Shaping a nanobody against a MerR family regulator

How does a binder hold a surface where hydrocarbon side chains lie among charges and exposed backbone? It has to cover the greasy parts without depriving the polar groups of partners. That is the problem posed by this site, made of helices and short loops, on a MerR family transcriptional regulator from Moraxella osloensis.

The target sequence is: MNINEVAKLTELSPRQIRDYEKLGLLQTIQRTDSGYRVFSDTQLQRLKFIKHARDVGFSLAQIEALLALQDNKERSNAQVKALTRNHIDELSDKIHKMHCLHPADGG

The starting nanobody is: EVQLVESGGGLVQAGGSLRLSCAASGRTISNYFVGWFRQAPGKERTFVARISVDGGRTYYADSVKGRFTISRDNAKNTVYLQMNSLKPEDTAIYYCAAVDASRTYIGKLYWGQGTQVTVSS

Computed backbone of the complex, before any changes:
């Protein structure tokens, strides 16, 4: 999806879309071999969110904070999953080490 | 109206450090997004770093991540770029840019006049 198609679907000008990209409010935008921007459906939905939030009166700072919360929520879920797995691994290792240090030698 | 003045550029050896300052006047920039951009000779201006209004979120170009640190001091109306482990490819005119983030739409993007950074090998 090129910038002109995205502009029509979002009711933003190509200049406005480039400005949002420059401000870092869009994720990495892919380019064709010729250098033209290629927008994903995720980036289209992100631009629609930005447009809607602007229209209902959110400031740029509020929009940036909302997008950052969304991005961090996705990262936080992954981080929580990784930490939980690491915790399980640590407990398993600790149990194994306890068996090695305290073998059932009573016998 | 905001006026931005960059300072702290100069000539430095590869591996060295510089600290750039972007001093704002005309109004406070505490509610502005602020970023650093650079332009090497014959090239287009490219993104270096930006900082959120409260300073809690920072973003960097991959080429500078881990070496450069953006920070802001809203009491001094100033934004900084600490540049460490400098390389010859960091040679450029460095520009500070700011946009009022308290508005619902993107308004005027203010630019400074730039400060030259030259990294010799």
């Amino acid at each position: 999806m090129n910038i002109n198609e995205v502009a029509k679907l979002t009711e933003l000008s190509p200049r406005q879309i480039r400005d949002y990209e420059k401000l870092g409010l869009l994720q990495t935008i892919q380019r064709t071999d010729s250098g033209y921007r290629v927008f994903s459906d995720t980036q289209l939905q992100r631009l629609k969110f930005i447009k809607h939030a602007r229209d209902v009166g959110f400031s740029l700072a509020q929009i940036e904070a909302l997008l950052a919360l969304q991005d961090n929520k996705e990262r936080s879920n992954a981080q929580v999953k990784a930490l939980t797995r690491n915790h399980i691994d640590e407990l398993s290792d600790k149990i194994h080490k306890m068996h090695c240090l305290h073998p059932a030698d009573g016998g | 109206e905001v006026q931005l003045v960059e300072s702290g550029g100069g000539l430095v050896q590869a591996g060295g450090s510089l600290r750039l300052s972007c001093a704002a006047s005309g109004r406070t920039i505490s509610n502005y997004f602020v970023g650093w951009f650079r332009q090497a000779p014959g090239k287009e201006r490219t993104f270096v770093a930006r900082i959120s209004v409260d300073g809690g979120r920072t973003y960097y170009a991959d080429s500078v991540k881990g070496r450069f640190t953006i920070s802001r001091d809203n009491a001094k109306n100033t934004v900084y770029l600490q540049m460490n482990s400098l390389k010859p490819e960091d040679t450029a005119i460095y520009y500070c840019a700011a946009v009022d983030a308290s508005r619902t739409y993107i308004g005027k993007l203010y630019w400074g006049q730039g400060t030259q950074v030259t990294v010799s090998s």

Residues are numbered sequentially along each chain, with no antibody scheme. Every structure and outcome here is a computed prediction, and none is a laboratory measurement. Mutations are always in the binder, and each mutant is built from and compared with the running best, initially the starting nanobody.

In which direction does A101Y shift predicted affinity? Sharply downward. In CDR3, A101 rests against target A61 and makes backbone hydrogen bonds with target L60 and A61. The tyrosine mutant cannot be placed reliably, suggesting that alanine is the right size for this close approach.

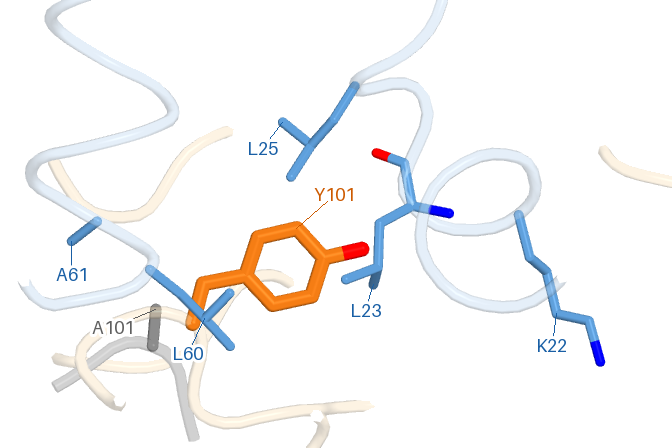
A101Y is overlaid on the earlier pose near target L23, L60 and A61, with the old side chain gray, the new one orange and target residues blue. These views use one predicted model apiece and draw its polar contacts as dashes; the text follows the consensus of the predictions, so the two can differ.

Is D100Q a help, a hindrance or neither? A large predicted hindrance, with no dependable binding arrangement. D100 only grazes target L60, so contacts do not explain this. The aspartate may help shape CDR3.

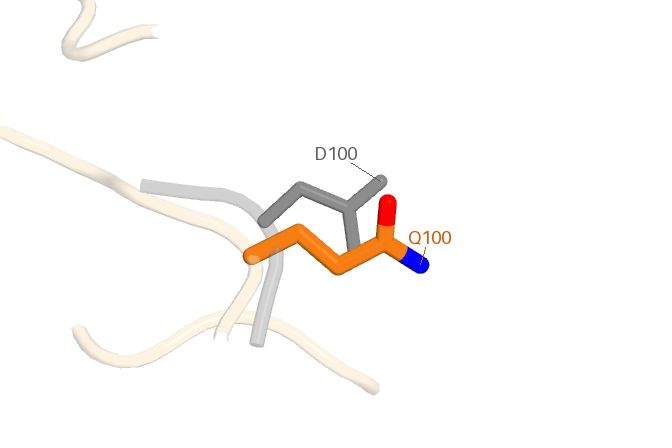
D100Q is overlaid on the earlier pose, with no target residue near enough to draw.

Does R50I raise, lower or preserve binding? It lowers predicted binding greatly, and the complex becomes uncertain. R50, in CDR2, lies against target L23 and G24 and hydrogen bonds to their backbone. An isoleucine side chain cannot donate such bonds.

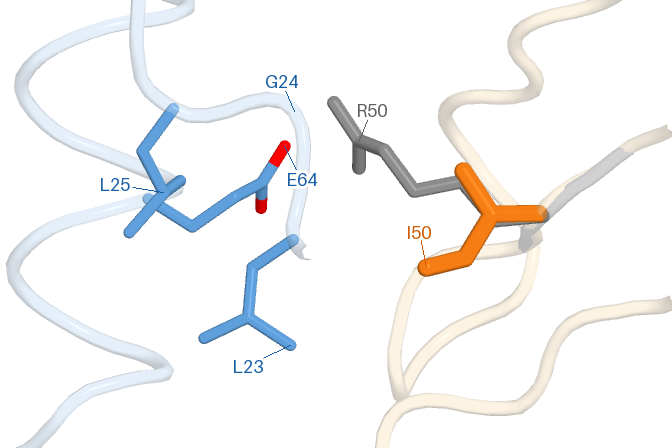
R50I is overlaid on the earlier pose near target L23, G24 and E64.

Which way does S52L/A101G/L109V move affinity? Far down in the prediction, leaving no trustworthy placement. S52 and L109 merely brush target E64 and K22, respectively. Glycine removes the methyl beside target A61 and may loosen CDR3, but no single mutation can be blamed.

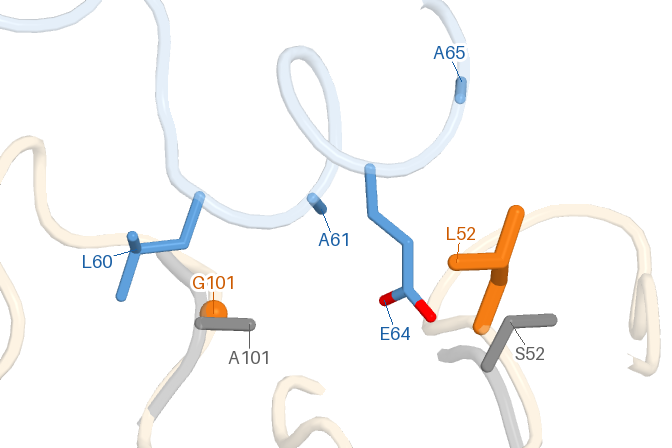
A101G and S52L are shown with target L60, A61, E64 and A65.

What is the verdict on R50G? A severe predicted hindrance, with the binder's position unresolved. Nothing remains of the side chain that reached the backbone of target L23 and G24.

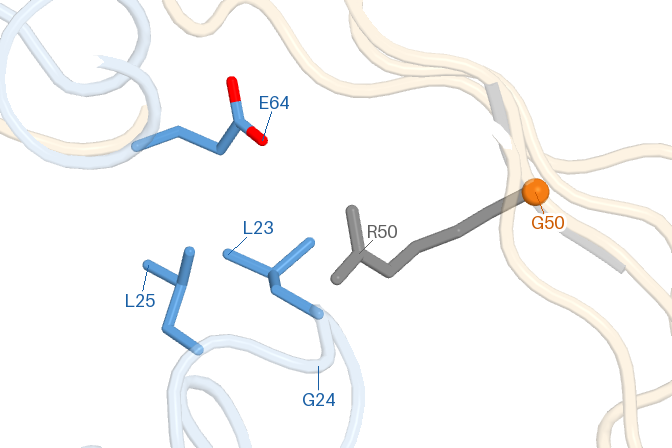
R50G is overlaid on the earlier pose near target L23, G24 and E64.

Consider R50A: what happens to binding? It is predicted to fall steeply, without a convincing complex. Alanine avoids both glycine's flexibility and isoleucine's bulk, so the likely common fault is losing arginine's long, polar reach.

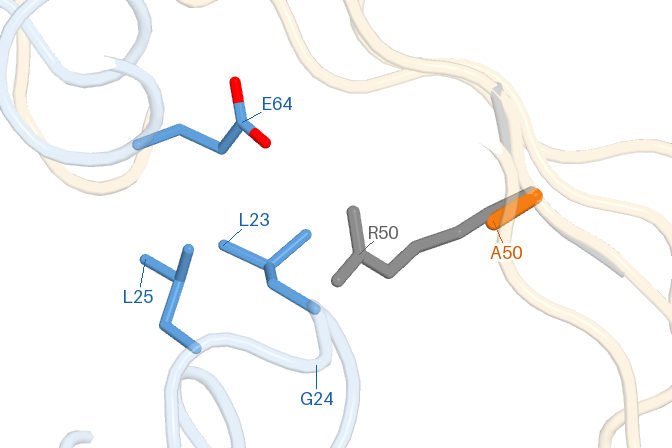
R50A is overlaid on the earlier pose beside target L23, G24 and L25.

Where does L109F take affinity? Upward, by prediction. Leucine at this CDR3 position only skims target K22, whereas phenylalanine lies against target D19, K22 and L23. The broad ring probably covers both the leucine and the hydrocarbon portions of the charged side chains. This mutant becomes the running best, in which binder R50 also forms a salt bridge with target E64.

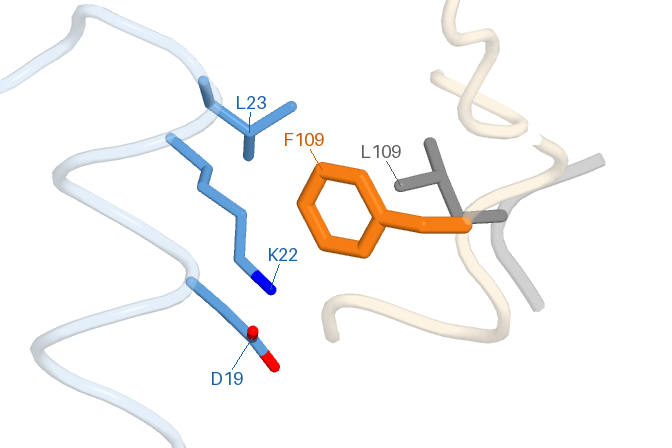
L109F is shown with target D19, K22 and L23.

Does F33D/A101V/I106T help or hinder? It hinders badly in the prediction, and no reliable docking emerges. F33, in CDR1, covers target L60, A61 and E64, while I106, in CDR3, nestles against target D19, Y20, L23 and L60. Aspartate and threonine make these greasy contacts polar, and valine adds bulk beside target A61. Any of these could contribute.

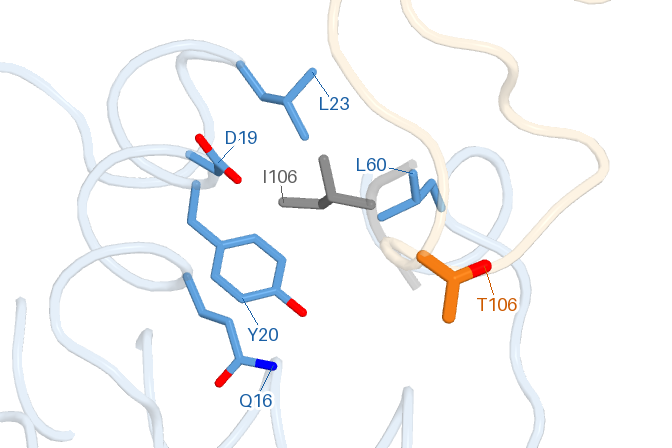
I106T is overlaid on the earlier pose near target D19, Y20, L23 and L60.

Does R57A/I106V/F109M strengthen or weaken binding? It weakens predicted binding greatly, leaving the arrangement in doubt. R57, in CDR2, lies along target E64 and A65 and forms a salt bridge with E64. Alanine removes that charge, valine trims a well-surrounded side chain, and methionine gives up the ring. Their separate costs are unknown.

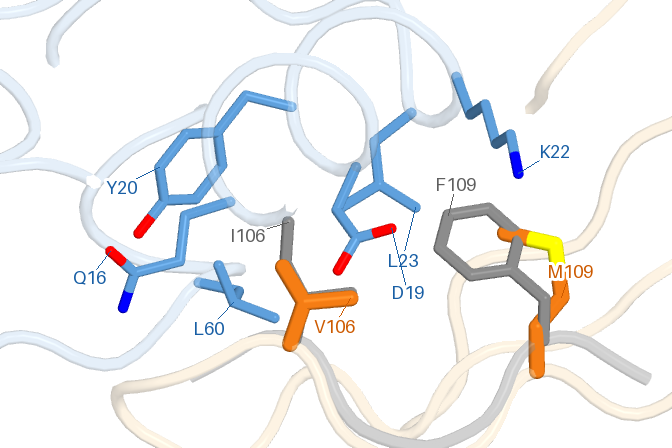
I106V and F109M are shown with target D19, Y20, K22, L23 and L60.

In which direction does R50K/Y59H/Y105F shift affinity? Downward in the prediction, though the binder still docks. K50 keeps the hydrogen bonds to the backbone of target L23 and G24, but loses the packing against G24 and the salt bridge to target E64. H59, in CDR2, gives up tyrosine's hydrogen bond to E64, while position 105 stays peripheral. Weaker engagement of this glutamate is a plausible cause.

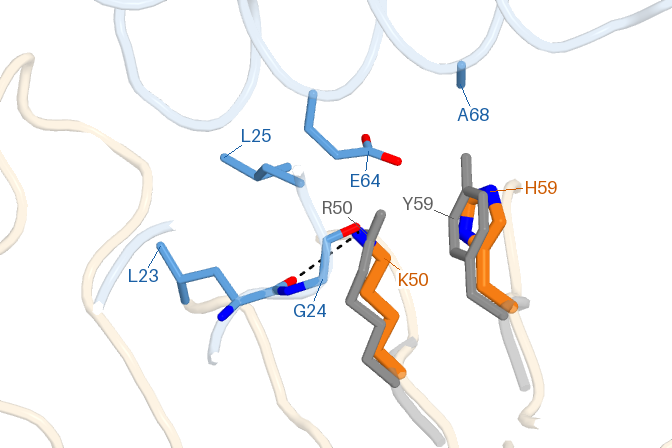
R50K and Y59H are shown with target L23, G24 and E64.

Is R50N/S52H/A101M a help or a hindrance? A major predicted hindrance, with no credible placement. Asparagine is polar but probably too short to replace R50. Histidine adds bulk near target E64, as methionine does near target A61, so the causes cannot be separated.

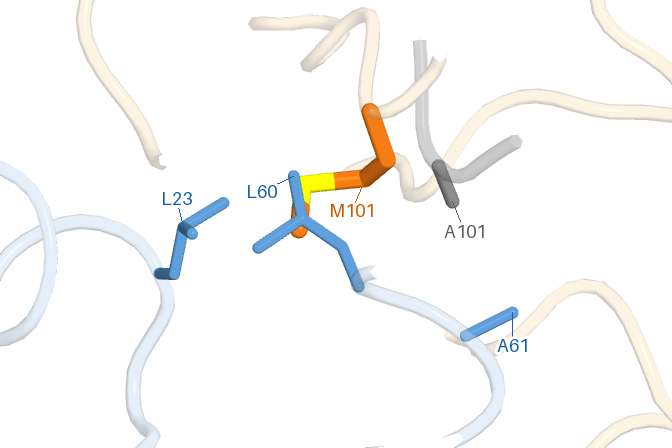
A101M is overlaid on the earlier pose near target L23, L60 and A61.

Does F109Y raise, lower or preserve binding? It lowers predicted binding substantially. Tyrosine still meets target K22 and L23, but exchanges packing against target D19 for a hydrogen bond to its backbone. Binder Y59 also gains packing against target E64. These contacts hardly explain so large a fall, though the hydroxyl may be costly to bury. An extra hydrogen bond does not guarantee an improvement.

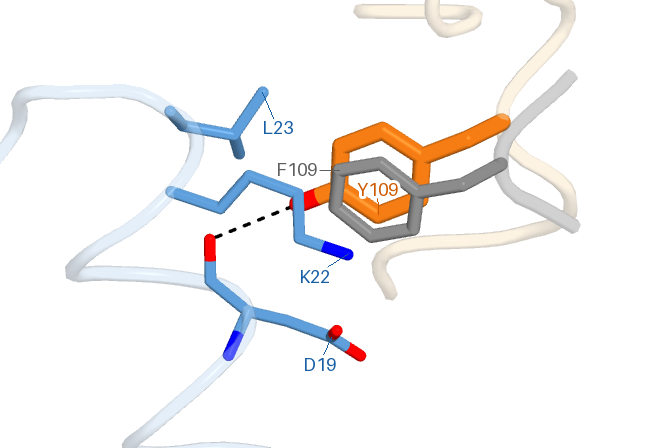
F109Y is shown with target D19, K22 and L23.

Which way does R50L move affinity? Steeply down, as modelled, and the docking is again unreliable. Leucine can neither donate hydrogen bonds to the target backbone nor pair with target E64, so hydrophobic bulk seems no substitute for arginine.

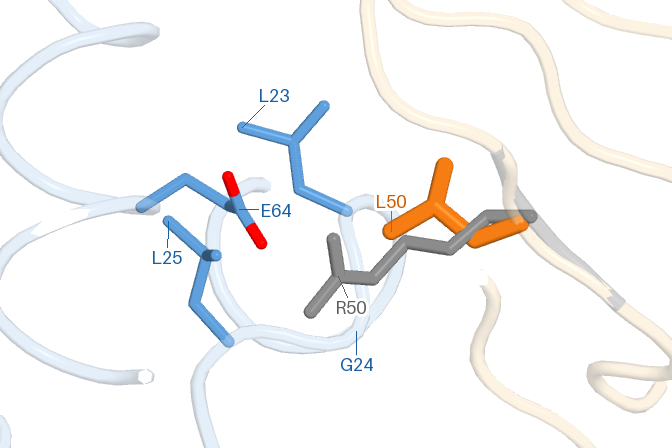
R50L is overlaid on the earlier pose near target L23, G24 and E64.

What is the verdict on V34M/R103Y/G107E? A predicted help. Position 34 in CDR1 and position 107 in CDR3 have no lasting target contact before or after, and Y103 keeps the backbone hydrogen bond that R103 made with target L60. The contacts leave the gain unexplained, and no one mutation can be credited. All three join F109 in the running best.

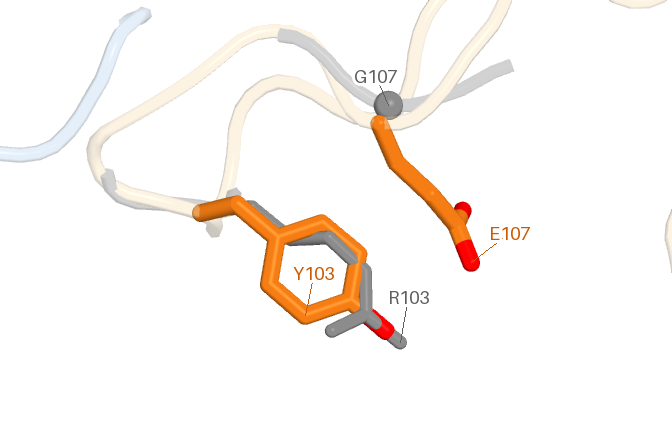
R103Y and G107E are shown, with no target residue near enough to draw.

Consider S52Y/S102Y/F109L: what happens to binding? It is predicted to drop heavily. Y52 gains packing against target E64 and a hydrogen bond to the backbone of target L23, Y102 just brushes target S59, and L109 retreats to a glancing contact with target K22. The binder shifts, R50 loses its bonds to target G24 and E64, and V53 leaves target A61. Y52 may intrude on R50's partners, although losing the ring at 109 probably costs something too.

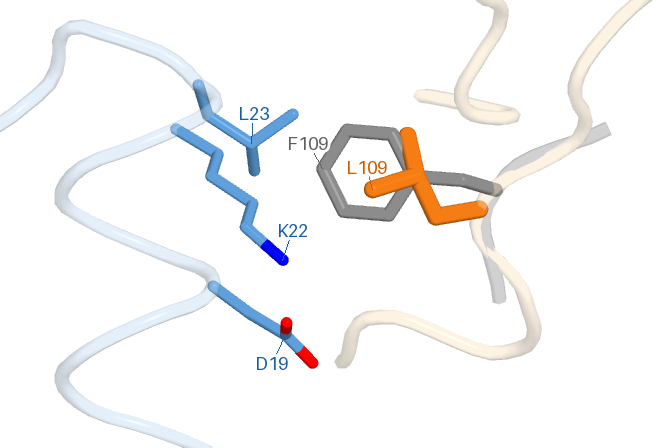
F109L is shown with target D19, K22 and L23.

Where does V53T/T104P/E107D take affinity? Downward, by prediction. In CDR2, threonine keeps little of valine's contact with target A61. P104 retains the contacts with target G57 and F58 and adds target R54, while D107 grazes target R15. Lost hydrophobic contact or a constrained CDR3 could outweigh these additions.

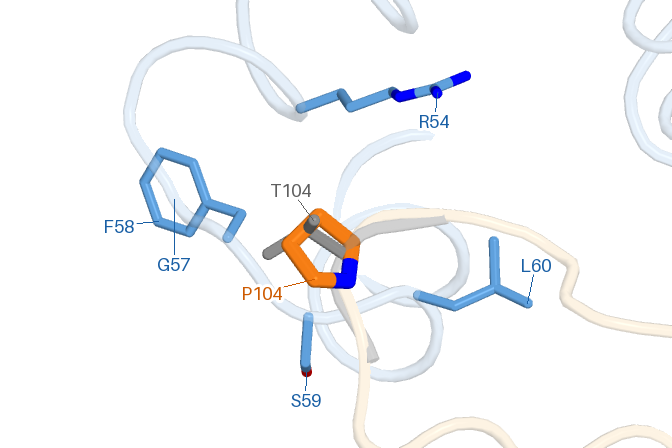
T104P is shown with target R54, G57 and F58.

Does R57K/Y105I/F109S help or hinder? It is a large predicted hindrance, with no settled complex. R57 by now runs along target E64, A65 and A68, and lysine keeps its charge but not its flat guanidinium group. Y105 only skims target R54 and L60, while serine strips the ring from target D19, K22 and L23. That last loss is a likely contributor, though it is not isolated.

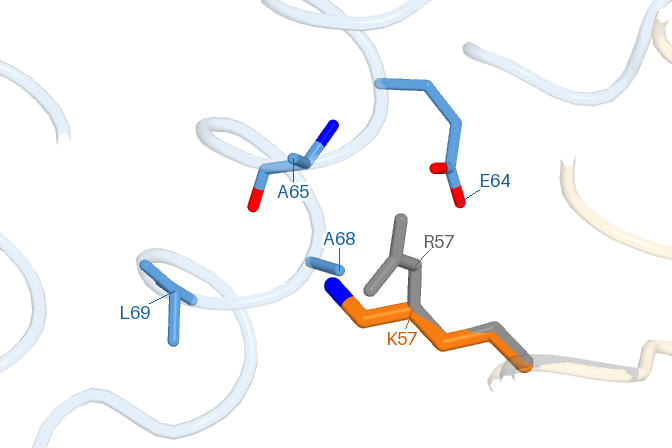
R57K is overlaid on the earlier pose near target E64, A65 and A68.

The best design overall carries V34M/R103Y/G107E/L109F. Its predicted binding is far better than that of the starting nanobody, although the modelled interface is only moderately certain.

Its sequence is: EVQLVESGGGLVQAGGSLRLSCAASGRTISNYFMGWFRQAPGKERTFVARISVDGGRTYYADSVKGRFTISRDNAKNTVYLQMNSLKPEDTAIYYCAAVDASYTYIEKFYWGQGTQVTVSS

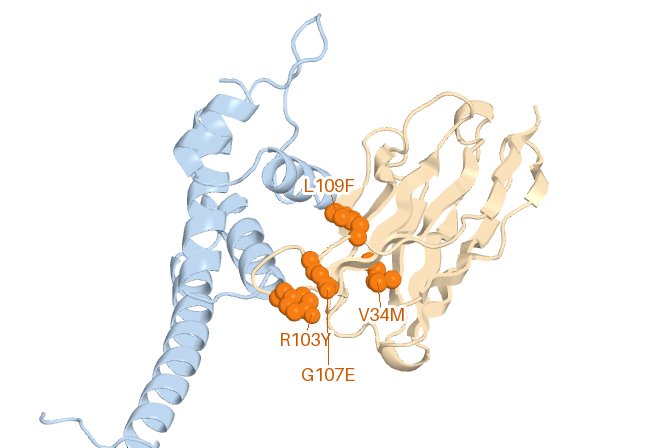
The final complex shows the target in pale blue, the binder in pale orange and the side chains that differ from the start as orange spheres.

What does this target want from a binder? The predictions favor arginine at binder position 50, reaching both target E64 and the backbone of target L23 and G24, with binder R57 and Y59 also engaging that glutamate. They favor a small alanine at 101, where CDR3 bonds backbone to backbone with target L60 and A61, supported by the backbone of 103. Phenylalanine at 109 suits target D19, K22 and L23 better than leucine or tyrosine does. Hydrophobic F33, V53 and I106 cover target L23, L60 and A61 between them, although their mutations are tested only in combinations.

The predictions argue against short or nonpolar side chains at 50, bulk at 101 and a hydroxyl on the ring at 109. They also favor keeping D100 despite its slight contact, and they warn against trading established interactions for new ones that merely look attractive.